# Side-chain replacements in a minibinder against holo-[acyl-carrier-protein] synthase

The target was holo-[acyl-carrier-protein] synthase from a Bacillota bacterium.

Target sequence: MIAGIGVDIVEIKRIGKVLDKHGDRFLDRFLTAAEQTYWRQWGARLETLAGYWAAKEAVAKALGTGFTGFGFSDIAIKHNRLGRPTVELTGGAATLAAQIGVSCVWLSISHSAVNAVAMAIGEVRTS

Starting binder sequence: DDEMDEVKDFFESPEVRELARRKGQEDLWNDGLDLIQEVMVFARSRRVSERDRRIIAEGMREFAEDVLAIIEAAEEDERRRQ

Co-folded model of the target and the binder:
């Protein structure tokens, strides 16, 4: 069963401006330590960072609340062995998912030189 | 018949593709189409119910409209509208 769907589009240049202005403070509020390590390991590309931003916004929308009661770092974007993005929820985001019955979140991300786009779908385990 | 196919067909249409090209937004259009296709693959692999297909189709439509709004708002290369 589908609990919700979220979508987001972000301009990569906007993410670049925020990074230039705030530096590590932005990254520390936005990404987990593991995400920062992965991002730097794979070239520290702005399009990837924008993809993470769009993905976390889309996931928050799919949970039905946006970023109410949790922050960006409570939604971690990981990659499986085939390189496909997956979602791990922690803290307030995990608490909300449990309350509404969302057992997993499907995610797709795409990006170019200009924009990043993401869609997330919350799945409910039938009981 | 399928609402998801209707969204994809609209977004993939020659008219929308040409608008994206004229506005210099082909990359965004391609990214949007890729995401729409990924969602359709997801929906088919899960064999989602008709209710869930409608929920997904509405999200796809919202996404397609958001992408088009960005494309429409973009300035044409050397030719501004009159």
């Amino acid at each position: 069963m589908i609990a919700g769907i979220g979508v987001d589009i972000v301009e990569i240049k906007r993410i670049g401006k925020v990074l230039d202005k705030h530096g590590d403070r932005f990254l520390d509020r936005f990404l987990t330590a593991a995400e920062q390590t992965y991002w730097r390991q794979w070239g520290a590309r702005l399009e990837t960072l924008a993809g993470y931003w769009a993905a976390k916004e889309a996931v928050a929308k799919a949970l039905g609340t946006g970023f109410t009661g949790f922050g960006f770092s409570d939604i971690a974007i990981k990659h499986n062995r085939l390189g496909r993005p997956t979602v791990e929820l922690t803290g307030g985001a995990a608490t909300l998912a449990a309350q509404i019955g969302v057992s997993c979140v499907w995610l797709s991300i795409s990006h170019s030189a200009v924009n990043a786009v993401a869609m997330a779908i919350g799945e409910v385990r039938t009981s | 018949d399928d609402e998801m196919d209707e969204v994809k067909d609209f977004f993939e249409s020659p008219e929308v593709r040409e608008l994206a090209r004229r506005k210099g937004q082909e990359d965004l259009w391609n990214d949007g189409l890729d995401l729409i296709q990924e969602v359709m693959v997801f929906a088919r692999s899960r064999r989602v119910s008709e209710r869930d297909r409608r929920i997904i189709a509405e999200g796809m439509r919202e996404f397609a409209e958001d992408v088009l709004a960005i494309i429409e708002a973009a300035e044409e290369d050397e030719r501004r509208r009159q």

All structures and binding effects described here were computed, and none was measured.

## Round 1: Arg46Glu

The first replacement put glutamate at binder Arg46, a helix 3 residue that formed a salt bridge with target Glu123. The variant ranked far worse than the starting design and was discarded. No reliable pose was obtained, so its contacts were unknown, but reversing the charge probably turned an attraction into a repulsion.

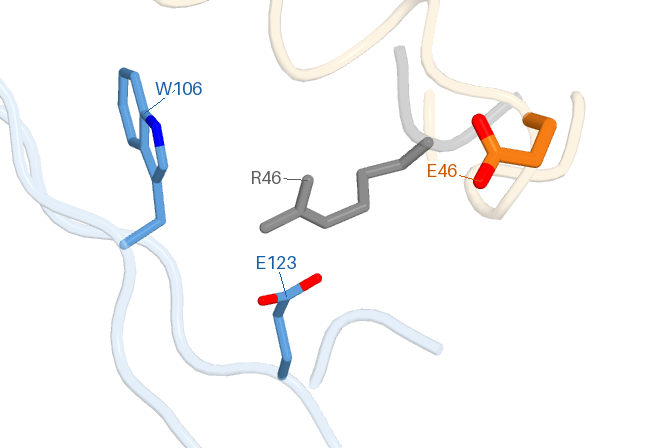
Arg46Glu, laid onto the earlier pose near target Trp106 and Glu123, with the old side chain gray, the new one orange and target residues blue. The close-ups each come from a single predicted structure, whose polar contacts are dashed; some don't hold up in repeat predictions, and the text doesn't count them.

## Round 2: Glu38Gln

Binder Glu38, also on helix 3, paired with target Arg84 and lay against Trp106. Its neutral counterpart, glutamine, ranked worse, leaving the starting sequence as the working design. Gln38 hydrogen-bonded to target Ser108 but kept neither original contact, and binder Asp31 and Leu35 lost packing against target Ser110 and Ser108, respectively. The new bond apparently could not compensate for the missing salt bridge.

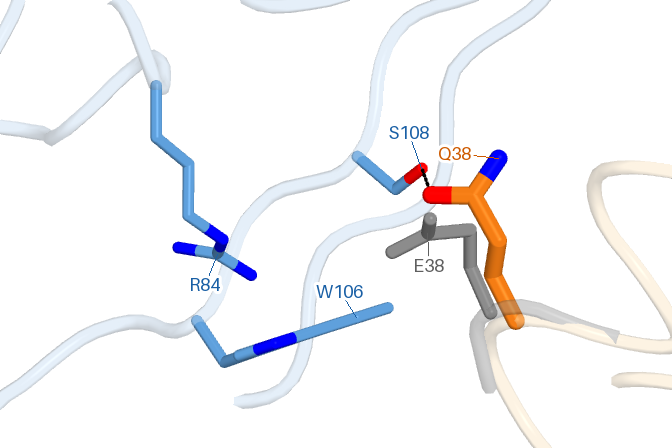
Glu38Gln with target Arg84, Trp106 and Ser108.

## Round 3: Leu28Arg

Arginine next replaced binder Leu28, which rested against target Asn115 from helix 3. This design ranked far worse and was dropped. The complex could not be modelled with confidence, so no contacts were available to explain the result.

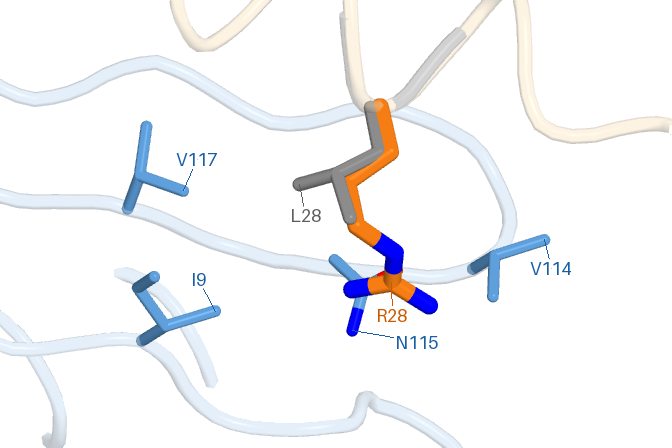
Leu28Arg, laid onto the earlier pose beside target Ile9, Val114, Asn115 and Val117.

## Round 4: Leu35Ile

Binder Leu35 on helix 3 packed against the target's strands at Ser108, Val117, Ala118 and Met119. With isoleucine there, the variant ranked better and became the working design. Ile35 gave up target Ala118, kept the other partners and reached Ile109 and Ser110. Branching closer to the backbone may have fitted the strand surface more closely while preserving hydrophobic bulk.

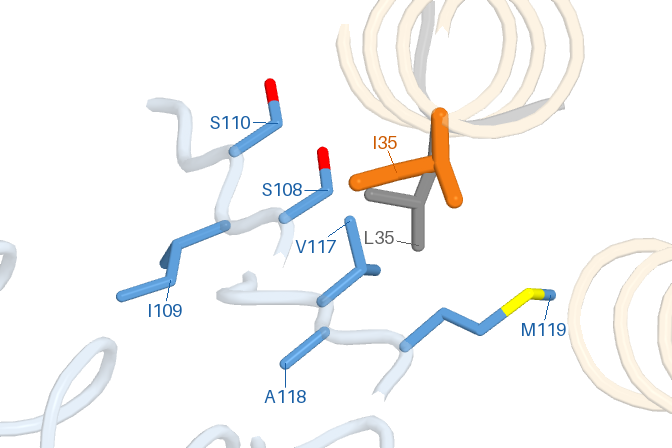
Leu35Ile with target Ser108, Ile109, Ser110, Val117, Ala118 and Met119.

## Round 5: Ile55Trp

On helix 4, binder Ile55 lay against target Ile5 and was exchanged for tryptophan. The result ranked far worse and was rejected. The indole spread across target Ile2, Ala3, Gly4 and Ile5, while binder Asp52 lost target Met1 and binder Phe63 lost target Met119. The large ring probably gained its contacts by disturbing the seating of the helix.

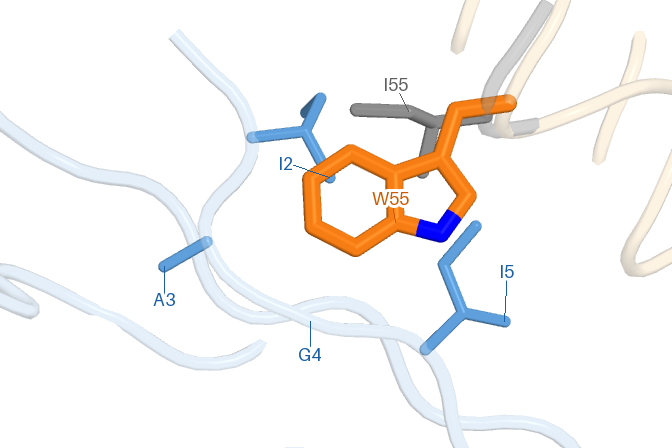
Ile55Trp with target Ile2, Ala3, Gly4 and Ile5.

## Round 6: Arg46Lys

In the working design, binder Arg46 both packed against target Glu123 and formed a salt bridge with it. Lysine ranked worse, so arginine stayed. The salt bridge survived, but the packing did not. Charge alone therefore seemed insufficient, perhaps because arginine's broad guanidinium group covers the glutamate better than a terminal amine does.

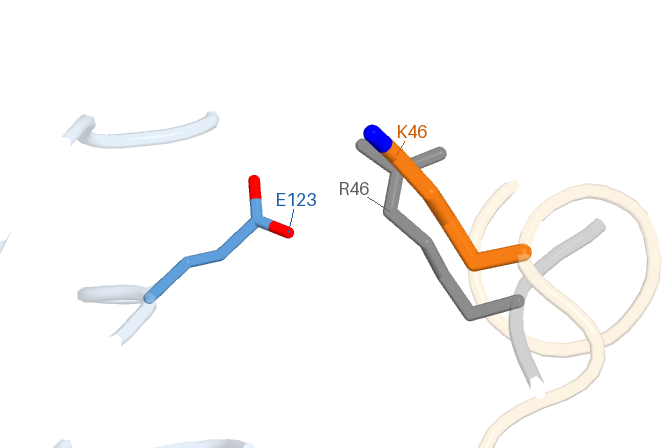
Arg46Lys with target Glu123.

## Round 7: Asp34Asn

Binder Asp34 on helix 3, which only grazed target Ser110, was changed to asparagine. The replacement ranked better and was carried forward. Asn34 formed a hydrogen bond with that serine. An amide can donate as well as accept hydrogen bonds and costs less to bury than a carboxylate, and either property might have helped.

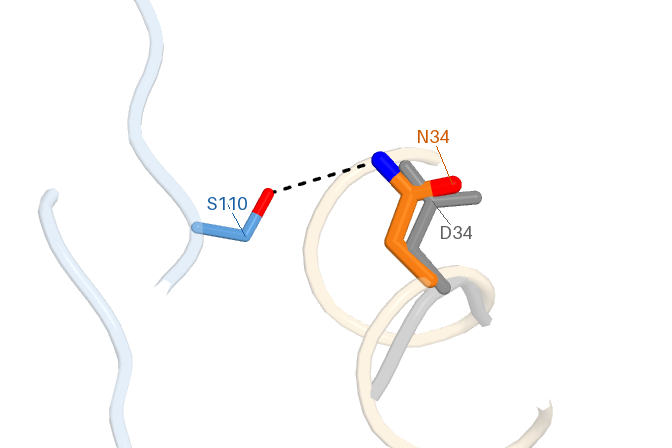
Asp34Asn with target Ser110.

## Round 8: Asp27Gly + Leu28Arg + Phe63Leu

On helix 3, binder Asp27 contacted the target's loop residue Ser112, and binder Leu28 met target Asn115. On helix 4, binder Phe63 covered target Val7, Val117 and Met119. Replacing them together gave a design that ranked worse and was not kept.

Gly27 scarcely reached target Ser112, and Leu63 retained only target Val7. Arg28 packed against target Val114 and Asn115 and hydrogen-bonded to the latter, so arginine could be accommodated in this setting. Reduced hydrophobic coverage was a plausible cost, but no single replacement could be blamed.

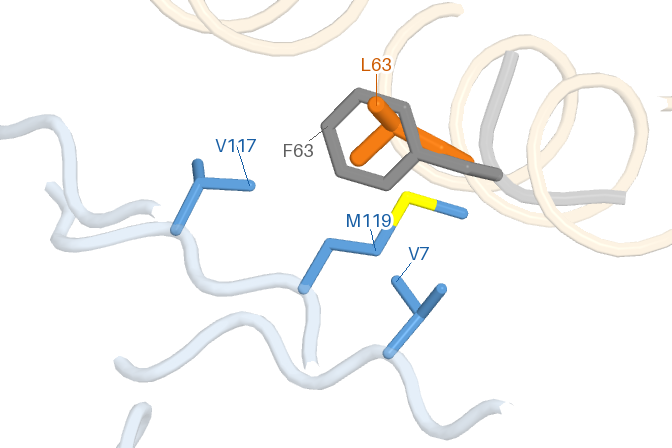
Phe63Leu with target Val7, Val117 and Met119.

## Round 9: Glu38Asp + Asp66Gln + Ile70Val

By this stage, binder Glu38 paired with target Arg84, packed against Trp106 and Ser108, and hydrogen-bonded to Ser108. On helix 4, binder Asp66 brushed target Val7 and Ile9, while binder Ile70 rested on target Ile9. The combined replacements ranked better and were all taken into the working design.

Each new side chain kept its predecessor's contacts. Elsewhere, binder Ile55 regained a contact with target Ile5 that had lapsed, and binder Val67 packed on target Ile9. Shorter side chains or the removal of a charge near hydrophobic residues may have let the helices settle, although the contributions could not be separated.

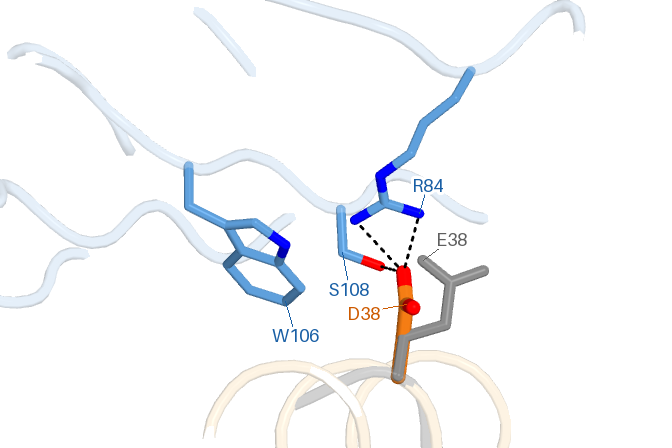
Glu38Asp with target Arg84, Trp106 and Ser108.

## Round 10: Gln66Met

The newly introduced binder Gln66, only lightly touching target Val7 and Ile9, was replaced by methionine. The ranking was essentially unchanged, and glutamine was retained. Met66 packed against target Val7, Asp8 and Ile9. Binder Leu28 and Glu62 picked up target Ile9 and Val7, respectively, but binder Val67 lost Ile9. These gains and losses may have offset each other.

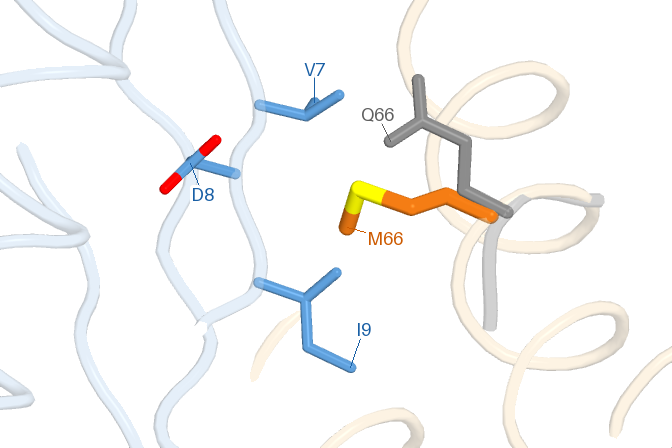
Gln66Met with target Val7, Asp8 and Ile9.

## Round 11: Gln66His

Histidine was then tried at binder Gln66, again at the margin of target Val7 and Ile9. It ranked worse and was set aside. His66 packed against target Ile9 alone. The contacts did not clearly explain the decline, though a rigid ring might suit this position less well than a flexible chain.

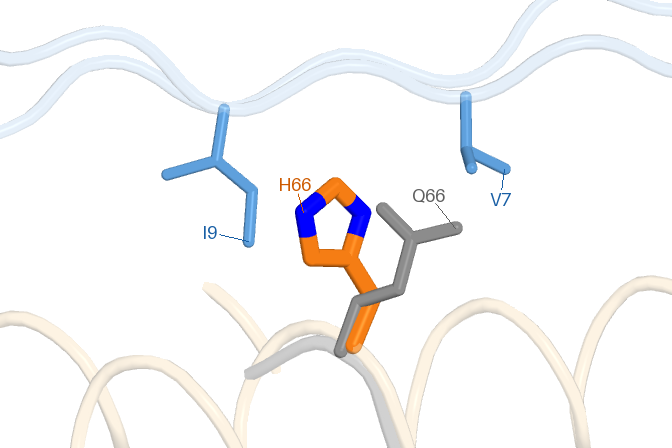
Gln66His with target Val7 and Ile9.

## Round 12: Asn30Gln

Binder Asn30 on helix 3 had no persistent contact with the target. Lengthening it to glutamine left the ranking about level, and the working design stood. Gln30 likewise found no partner, which probably accounted for the indifference. Farther away, binder Arg46 lost its packing on target Glu123 and approached the like-charged Arg125, without an evident net penalty.

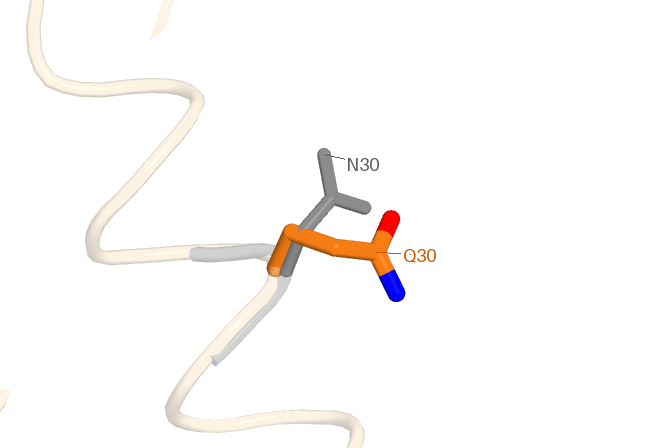
Asn30Gln, with no target residue near enough to be drawn.

## Round 13: Asp31Phe + Ile35Val + Val39Tyr

These replacements ran along helix 3. Binder Asp31 hydrogen-bonded to target Ser110 and Ser112, including the Ser112 backbone, and packed against Ser110 and His111. Binder Ile35 spanned target Ser108 to Ser110, Val117 and Met119, while binder Val39 met target Trp106 and Met119. The variant ranked far worse and was abandoned.

Phe31 lay against target Ser110, His111 and Ser112 without hydrogen bonds, and Val35 kept only target Met119. Tyr39 bonded to the backbone of target Met119 and packed on Met119 and Ile121. Binder Asn34 lost its bond to target Ser110, and binder Asp38 its salt bridge to target Arg84. Disruption of these polar pairings probably mattered, but could not be assigned to one replacement.

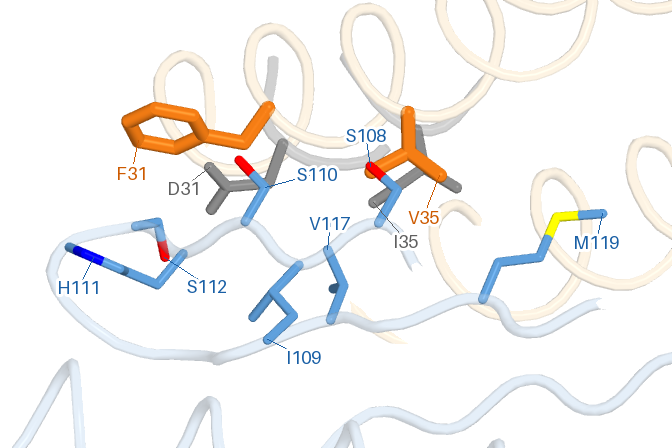
Asp31Phe + Ile35Val with target Ser108 to Ser112, Val117 and Met119.

## Round 14: Leu28Asn

Binder Leu28, still resting on target Asn115, was exchanged for asparagine. The design ranked worse, and leucine remained. Asn28 made only glancing contact with target Asn115 and Val117. Since arginine alone had also ranked worse here, the position seemed to prefer nonpolar packing despite its polar partner.

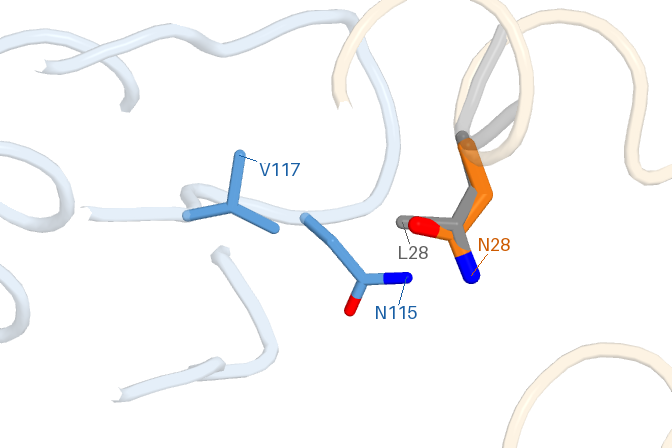
Leu28Asn with target Asn115 and Val117.

## Round 15: Ile55Leu

Leucine took the place of binder Ile55, which packed on target Ile5. The two designs ranked about equally, so isoleucine was kept. Leu55 only skimmed target Ile2 and Ile5. Set beside the tryptophan result, this suggested that avoiding excess bulk mattered more here than close contact.

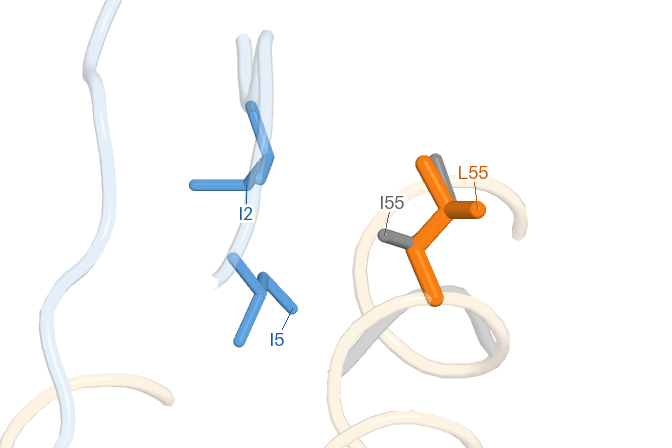
Ile55Leu with target Ile2 and Ile5.

## Round 16: Ile35Pro

Proline was introduced at binder Ile35, which covered target Ser108 to Ser110, Val117 and Met119. It ranked worse and was not adopted. Pro35 held only target Val117 and Met119. Binder Asp27 and Asp31 lost packing on target Ser112 and Ser110, respectively, and binder Asp38 lost its salt bridge. New contacts from binder Leu28, Ile56 and Glu62 evidently did not compensate. Proline, smaller and unable to donate a backbone hydrogen bond, may have distorted helix 3.

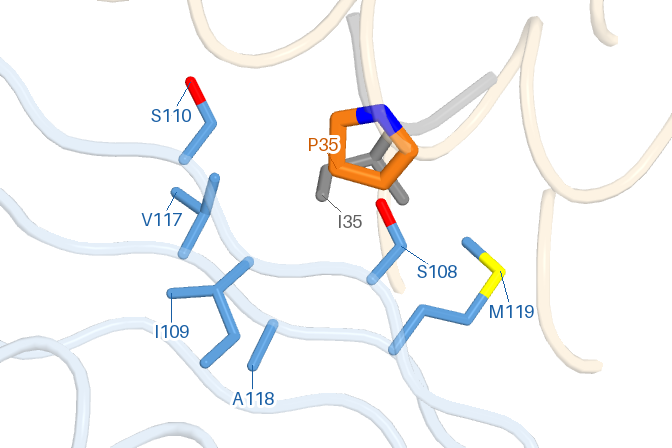
Ile35Pro with target Ser108 to Ser110 and Val117 to Met119.

## Round 17: Val39Trp

Binder Val39, lying against target Trp106 and Met119, was enlarged to tryptophan. This variant ranked far worse and was discarded. Trp39 additionally reached target Leu107, Ser108 and Ile121, while binder Arg46 and Ile56 gained target Trp106 and Ile121, respectively. However, binder Asp38 lost its salt bridge to target Arg84 and its packing on Trp106 and Ser108. The ring probably crowded out its neighbor, as tyrosine may have done in round 13.

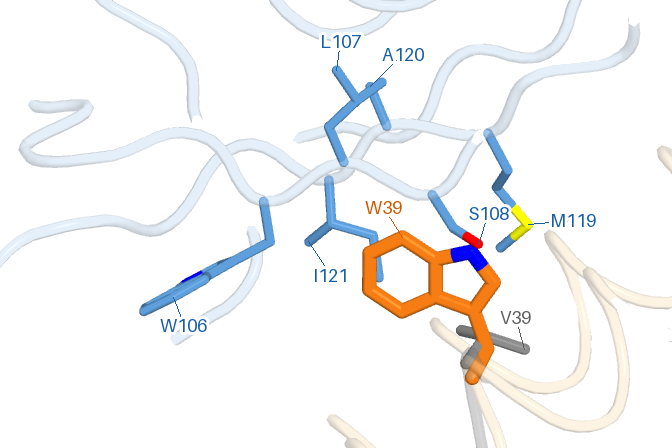
Val39Trp with target Trp106 to Ser108 and Met119 to Ile121.

## Round 18: Asp31Tyr

Tyrosine replaced binder Asp31, the hydrogen-bonding partner of target Ser110 and Ser112. The outcome ranked far worse, and aspartate was retained. Tyr31 packed along target Ser110, His111 and Ser112 but made none of the former bonds. Binder Asn34 lost its bond to target Ser110 and binder Asp27 its packing on Ser112, although binder Glu62 gained target Val7. As with phenylalanine, a ring appeared a poor substitute for a compact hydrogen-bond acceptor.

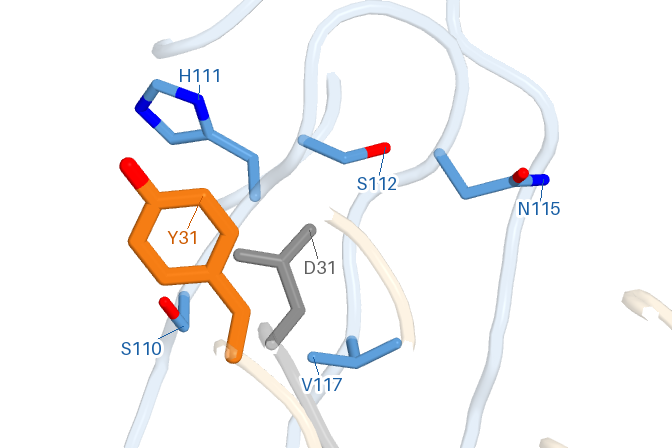
Asp31Tyr with target Ser110, His111, Ser112, Asn115 and Val117.

## The final design and the target's preferences

The best design was the one reached in round 9, carrying Asp34Asn + Leu35Ile + Glu38Asp + Asp66Gln + Ile70Val. It ranked far better than the start, and its interface was predicted with confidence.

Final binder sequence: DDEMDEVKDFFESPEVRELARRKGQEDLWNDGLNIIQDVMVFARSRRVSERDRRIIAEGMREFAEQVLAVIEAAEEDERRRQ

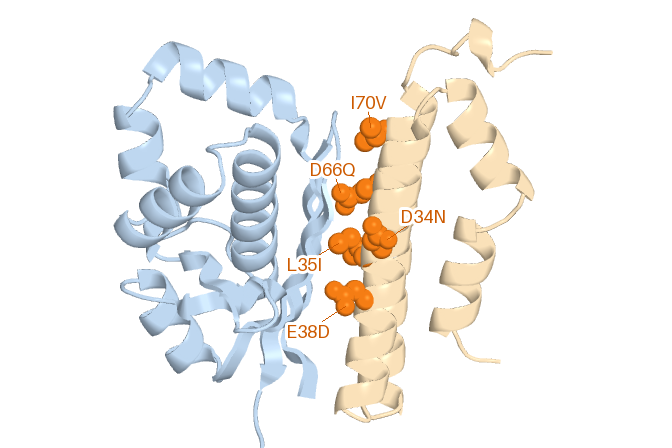
The final complex, with the target pale blue, the binder pale orange and side chains differing from the start as orange spheres.

The predictions favored a binder that met the target's polar groups with matched partners. On helix 3, these were Asp31 for target Ser110 and Ser112, Asn34 for target Ser110, an acid at position 38 for target Arg84, and arginine in preference to lysine at 46 for target Glu123.

Around these anchors, the models favored nonpolar side chains of fitting size: binder Leu28 against target Asn115, Ile35 across the central strands, a compact Val39 beside target Trp106 and Met119, and isoleucine or leucine at 55 near target Ile5. Binder Phe63 covered target Val7, Val117 and Met119, and binder Val67 and Val70 met target Ile9, though none was varied alone. Binder Phe42, Asp52 and Ile56 contacted the region around target Ile2 and were never varied. Position 30 accepted either amide, and 66 accepted glutamine or methionine more readily than histidine.

The predictions argued against large aromatic rings at binder positions 31, 39 and 55, proline at 35, polar replacements at 28, and removing or reversing the charges at 38 and 46. Added contact was not favored when it came at the expense of established hydrogen bonds, salt bridges or neighboring packing.